Side-chain swaps in a nanobody against a bacterial tetratricopeptide repeat protein

The starting design was a 119-residue nanobody that met a bacterial tetratricopeptide repeat protein with both its framework and its loops. All structures and outcomes here were predicted computationally and have not been tested by experiment. Numbering is sequential along each chain, not by an antibody scheme.

Target sequence: MSSNEDAIMHLNWARQAEKEGNFFGARMEYLKCVESWKHAGNEFELEKATKEYEAFVRRDPIFEKLLSALLPIIQANPGILQSDIAKRAESMDWATLYSYNRPIAREDIYYALCFTDKFGRITRTKKGRSYELRIAG

Starting design: EVQLVESGGGLVQPGGSLRLSCAASGFTISSYSISWVRQAPGKGLEWVSYIGPDGDSTNYADSVKGRFTISRDNSKNTLYLQMNSLRAEDTASYYCARADNVDTARFVWGQGTLVTVSS

Predicted complex (target, then binder):
């Protein structure tokens, strides 16, 4: 299947997964759509797909839940390392998250922090193999 | 180069068992959280199972809980999915997936291995 055909297929599956409440599946499909357009070298479609993925992130219930837990920690600990906050967050009791049905992994924390930075709510400054985190502003 | 290669898929009767393997190269599997995900024909991706760094946490989708077991062998840099009591609805391509890196919130995927459970 060509990269263009893959991208269109993944976008359709992402939208269907989101409609069904499968937010983890939707996240993965949106990301695969972006990766397919990147592989195809289609800059216009890549930018469009990236914006759709970002819009999905704002709708993803795990993003808001993670953000509301993580921002107070960053506020209280300016300069906390991303690796340290991710380690703390892994040990928190998140209870079963709707369709995820798995413990919060460091990758979910990185997802939340990456987009919180991208959306301008925090600043991530690279330090070694991690990032120092601060509230933006 | 970071790679994941799945193997072990095949045709199996309902109630049967298969063991899938995911061989990692270019990174150490014990340093990452790794998931098994699957894609049934004509459907989207569904998360199946997860194992955390150091193997301390595992979890499973409700649809496979009690039937599938995730494990790893660090000396072989390989992840496994033991699938028992297979059902027709387990028919899918199975992939192992690792987060790409901390900067992008992306995943590294294998090629997948096809499991067909035929009645």
């Amino acid at each position: 299947m060509s990269s263009n055909e893959d991208a269109i297929m993944h976008l359709n599956w992402a939208r269907q997964a989101e409609k069904e409440g499968n937010f983890f599946g939707a996240r993965m499909e949106y990301l695969k759509c972006v990766e397919s357009w990147k592989h195809a070298g289609n800059e216009f479609e890549l930018e469009k797909a990236t914006k759709e993925y970002e819009a999905f992130v704002r709708r993803d219930p795990i993003f808001e839940k993670l953000l509301s837990a993580l921002l107070p920690i960053i506020q209280a600990n300016p300069g906390i390392l991303q690796s340290d906050i991710a380690k703390r967050a892994e040990s928190m009791d998140w209870a079963t998250l709707y369709s995820y049905n798995r413990p919060i992994a460091r990758e979910d924390i990185y997802y939340a922090l990456c987009f919180t930075d991208k959306f301008g709510r925090i600043t991530r400054t690279k330090k070694g193999r991690s990032y120092e985190l601060r509230i933006a502003g | 180069e970071v790679q994941l290669v799945e193997s072990g898929g095949g045709l199996v009767q309902p109630g049967g068992s298969l063991r899938l393997s995911c061989a990692a190269s270019g990174f150490t599997i014990s340093s990452y959280s790794i998931s098994w995900v699957r894609q049934a024909p004509g459907k989207g991706l569904e998360w199946v199972s997860y194992i955390g760094p150091d193997g301390d946490s595992t979890n499973y989708a409700d649809s496979v809980k009690g039937r599938f077991t995730i494990s790893r062998d660090n000396s072989k840099n390989t992840l496994y999915l033991q699938m028992n009591s297979l059902r027709a609805e387990d028919t899918a391509s199975y992939y192992c997936a690792r987060a790409d890196n901390v900067d992008t919130a992306r995943f590294v995927w294998g090629q997948g291995t096809l499991v067909t459970v035929s009645s």

Framework residues Val37, Leu45, Trp47 and Trp109 covered the target's helical Phe24, Met28, Glu29 and Lys32. CDR2 rested on the target's Pro103 and Ala105, while CDR3 reached its Leu31, Tyr111, Arg124 and Tyr131. Each variant was built on and compared with the reference, the best design so far, initially this one.

S33F and T104S were made together. Ser33 in CDR1 had grazed the target's Glu107, and Thr104 in CDR3 its Cys114. The complex was predicted to bind less tightly than the reference. The variant could not be placed reliably, and neither swap could be singled out as the cause.

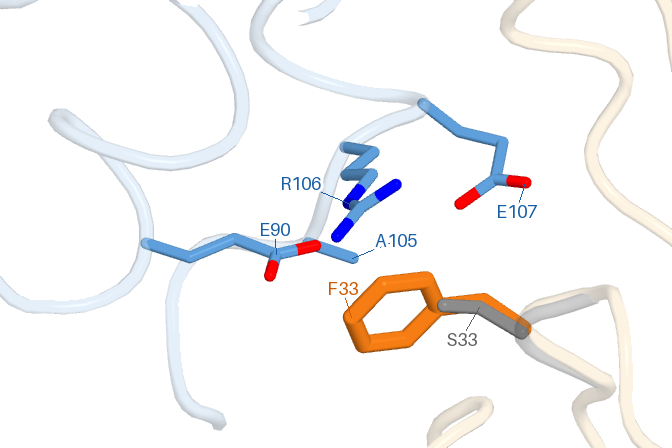
S33F near target Glu90 and Ala105 to Glu107, overlaid on the earlier pose, with the old side chain gray, the new one orange and target residues blue. Only one of the repeated predictions is pictured each time, with dashes for its possible hydrogen bonds; the text follows the consensus of the predictions, so the two can differ.

S33N alone replaced the same serine beside the target's Glu107. The variant looked like neither a better nor a worse binder in the prediction. Asn33 only brushed target residues Ala105 to Glu107, apparently too lightly to matter, while the binder's Gln39 gained a hydrogen bond to the target's Glu29.

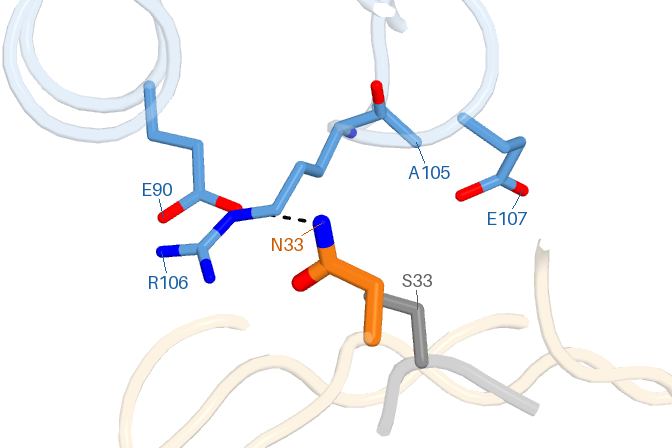
S33N with target Glu90, Ala105, Arg106 and Glu107.

Y32F removed the hydroxyl from a CDR1 tyrosine that had no consistent target contact. Predicted binding stayed level. Phe32 was equally unengaged, suggesting that the hydroxyl contributed little.

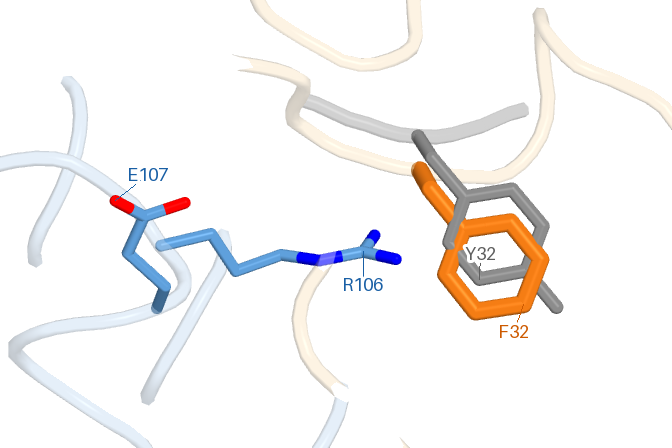
Y32F with target Arg106 and Glu107.

F107N put a small amide in place of a CDR3 ring that had rested against the target's Leu31. The swap greatly boosted predicted affinity, and this variant became the reference. Asn107 only skimmed the target's Leu31, Glu35 and Lys38, but the binder shifted. Its Leu45 reached target His10, and its Asn101 engaged target Tyr53 and Tyr111, while contacts with target Trp13, Arg124 and Tyr131 were lost. Removing the bulky ring may have allowed a better overall seating.

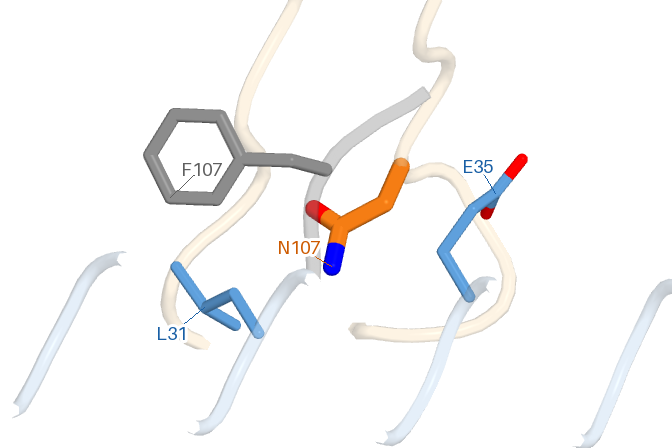
F107N with target Leu31 and Glu35, the old binder overlaid on the new pose.

S33D and A105V came as a pair. Ser33 had lightly touched the target's Glu107, and the backbone of Ala105 in CDR3 had hydrogen-bonded to its Lys38. The variant showed improved predicted binding and became the reference. Asp33 hydrogen-bonded to the backbone of target Arg106 and Glu107, despite the like-charged Glu90 nearby, and Val105 lay against target Thr50 and Tyr53. The pose moved again: the binder's Asn101 traded target Tyr53 and Tyr111 for Gln82 and Tyr110, and its Val102 regained a backbone bond to target Arg124. Either the polar anchor or the added nonpolar contact could have helped.

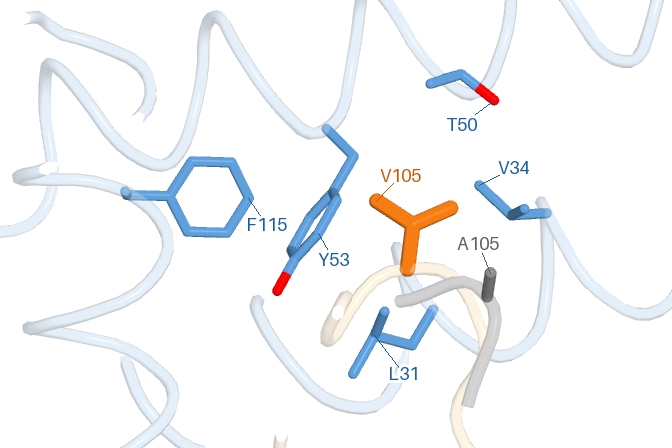
A105V with target Leu31, Val34, Thr50, Tyr53 and Phe115, the old binder overlaid on the new pose.

D100E lengthened a CDR3 aspartate that had no lasting contact with the target. The predicted result was a large loss relative to the reference. No reliable pose emerged, and the contacts offered no explanation, although Asp100 may have helped shape the loop.

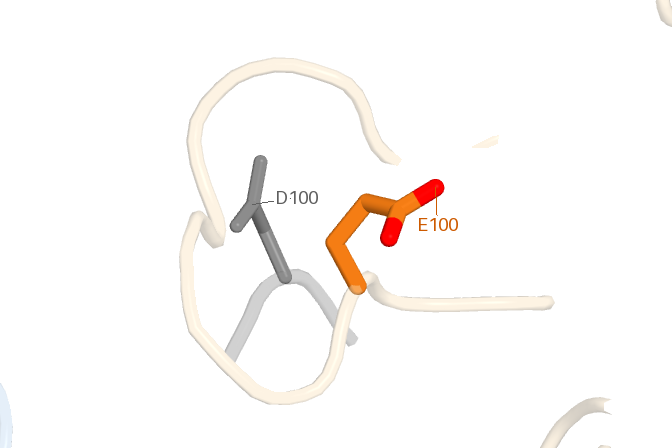
D100E, with no target residue close enough to be drawn.

S35D placed a negative charge on a CDR1 serine at the edge of contact with the target's Glu107. The complex was predicted to bind far less tightly. Asp35 formed a salt bridge with target Arg102 but sat near the like-charged Glu107. The binder's Val37 and Trp47 lost target Met28, though Trp109 picked it up, and Leu45 lost target His10. A larger, charged group here may have unsettled the neighboring framework contacts.

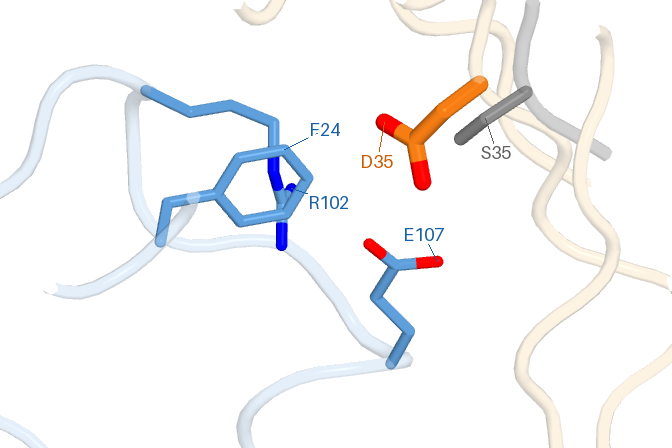
S35D with target Phe24, Arg102 and Glu107.

N101R replaced a CDR3 asparagine that lay against the target's Tyr110 and made backbone hydrogen bonds to its Gln82 and Arg124. In the prediction, this looked like a much worse binder. Arg101 kept Tyr110 and Arg124 but lost Gln82. The binder's Asp33 also lost its bond to target Glu107, and Val37 and Trp47 left target Met28. The long side chain probably could not fit without disturbing the interface.

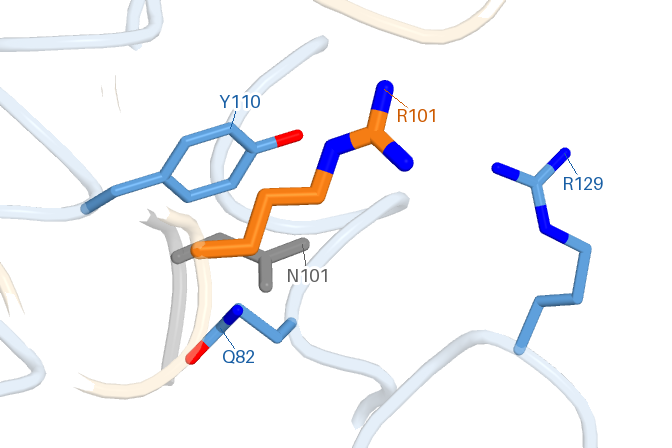
N101R with target Gln82, Tyr110 and Arg129.

S35K put a positive charge at the binder's Ser35, which had grazed the target's Glu107. Predicted binding dropped sharply. Lys35 formed a salt bridge with that glutamate, yet the framework contacts with target Met28 and His10 changed just as with S35D. Since both charges fared poorly, this position probably needed a small, neutral side chain.

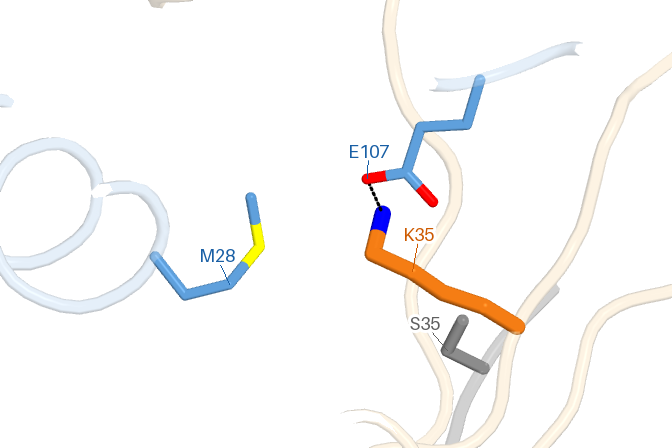
S35K with target Met28 and Glu107.

V102E introduced an acid in CDR3, where valine had leaned on the target's Tyr131 and made a backbone hydrogen bond to its Arg124. The swap left predicted affinity about the same. Glu102 stayed against Tyr131 and gained a salt bridge to target Lys126 but gave up the backbone bond, so gain and loss may have canceled.

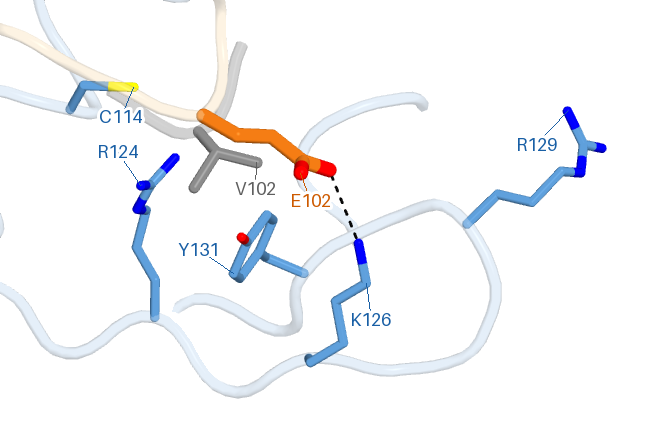
V102E with target Cys114, Arg124, Lys126, Arg129 and Tyr131.

D103Q replaced a CDR3 aspartate that had formed a salt bridge with the target's Lys118. The variant showed greatly reduced predicted binding. Its pose was uncertain, but a neutral amide cannot make that salt bridge, which was plausibly an important anchor.

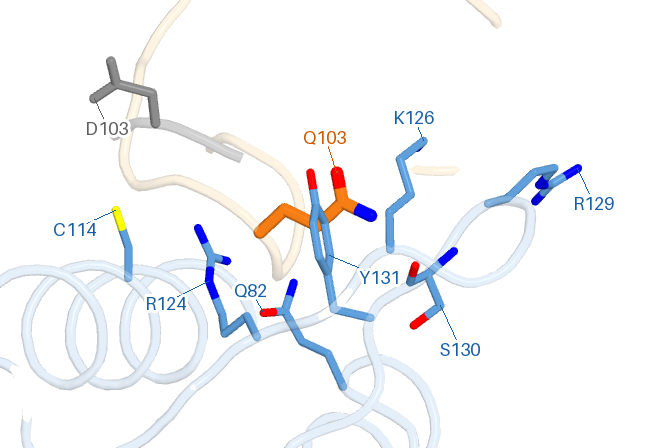
D103Q overlaid on the earlier pose, with target Gln82, Cys114, Arg124, Lys126 and Tyr131.

R106L exchanged a CDR3 arginine, in marginal contact with the target's Lys38, for a nonpolar residue. The computed outcome was a large loss against the reference. Leu106 found no stable partner. The binder's Thr104 lost target Tyr111, and Trp109 replaced Trp47 on target Met28. The arginine's own contacts did not explain this, so it may have supported the loop's conformation.

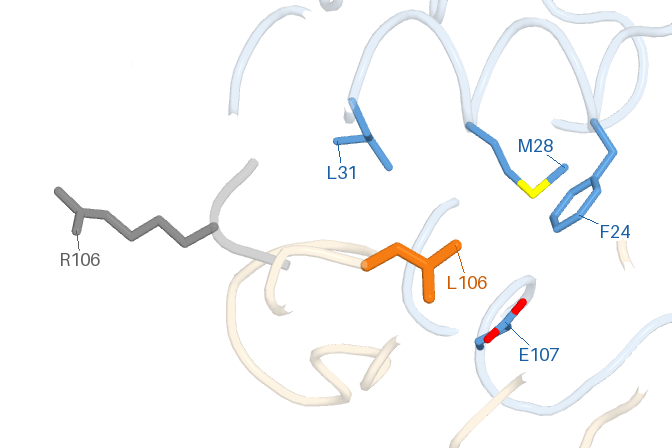
R106L with target Phe24, Met28, Leu31 and Glu107, the old binder overlaid on the new pose.

V102D put a shorter acid than glutamate at the valine that had contacted the target's Arg124 and Tyr131. The complex was predicted to bind more tightly, and the variant became the reference. Asp102 kept both contacts and added a salt bridge to target Lys126 and a hydrogen bond to Tyr131. Its shorter reach apparently let it pair with the lysine without sacrificing the backbone bond, as glutamate had done.

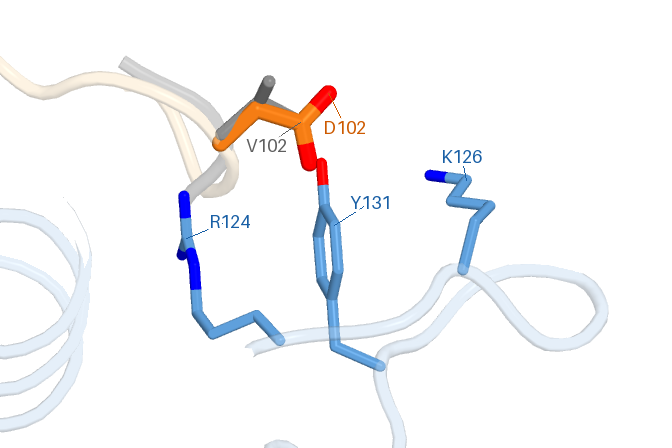
V102D with target Arg124, Lys126 and Tyr131.

Y50L replaced a CDR2 tyrosine that had rested on the target's Ala105 and hydrogen-bonded to the backbone of its Ile104. Predicted binding looked neither better nor worse, and the swap was not kept. Leu50 retained Ala105 without the hydrogen bond, and the binder's Ala99 lost target Glu107. Nonpolar contact seemed sufficient here.

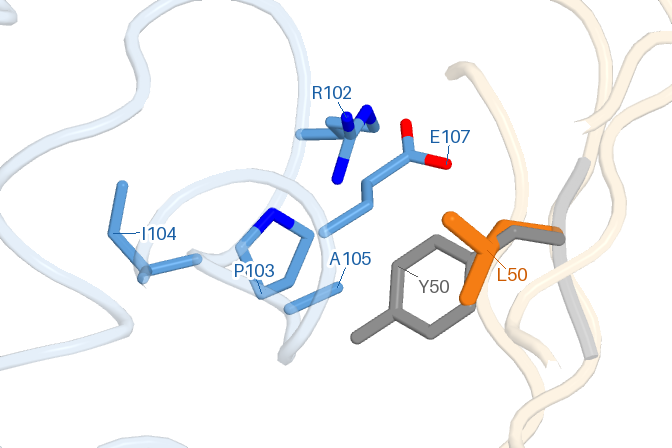
Y50L with target Arg102 to Ala105 and Glu107.

A99I and D102H were combined in CDR3. Ala99 had lain against the target's Glu107, and Asp102 had engaged its Arg124, Lys126 and Tyr131. Predicted binding fell steeply. The pose shifted, with Ile99 meeting target Met28 and His102 bonding only to target Arg124. The binder's Asp33 lost its bond to target Arg106, and Val37 left Met28. Added bulk at 99, the missing acid at 102, or both could have been responsible.

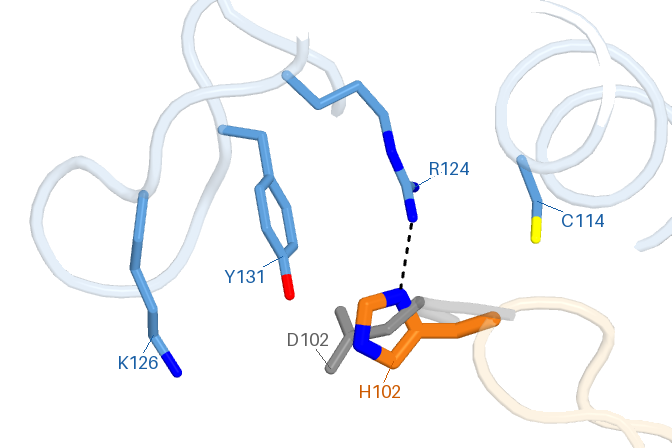
D102H with target Cys114, Arg124, Lys126 and Tyr131.

The best design carried S33D, V102D, A105V and F107N. It had a confidently modelled interface and was predicted to bind far better than the starting design.

Final design: EVQLVESGGGLVQPGGSLRLSCAASGFTISSYDISWVRQAPGKGLEWVSYIGPDGDSTNYADSVKGRFTISRDNSKNTLYLQMNSLRAEDTASYYCARADNDDTVRNVWGQGTLVTVSS

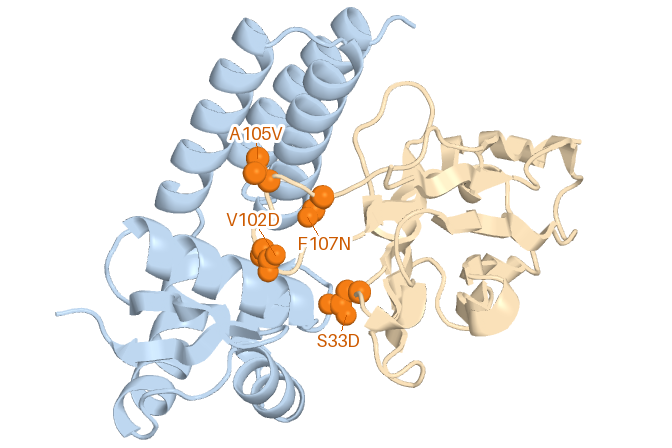
The final complex, with the target pale blue, the binder pale orange and side chains that differ from the start as orange spheres.

For this target, the predictions favored short acids at binder positions 102 and 103, paired with target Lys126 and Lys118, and asparagine at 101 against target Gln82 and Tyr110. They favored nonpolar framework residues at 37, 45 and 47 over target Met28, and a small amide rather than phenylalanine at 107. Asp33 against the backbone of target Arg106 and Glu107, and Val105 against target Tyr53, were favored as a pair. Binder positions 32 and 50 tolerated phenylalanine and leucine, respectively. The predictions argued against either charge at 35, arginine at 101 and removal of the charge at 103. They also favored keeping the binder's Asp100 and Arg106, although these made little or no direct contact.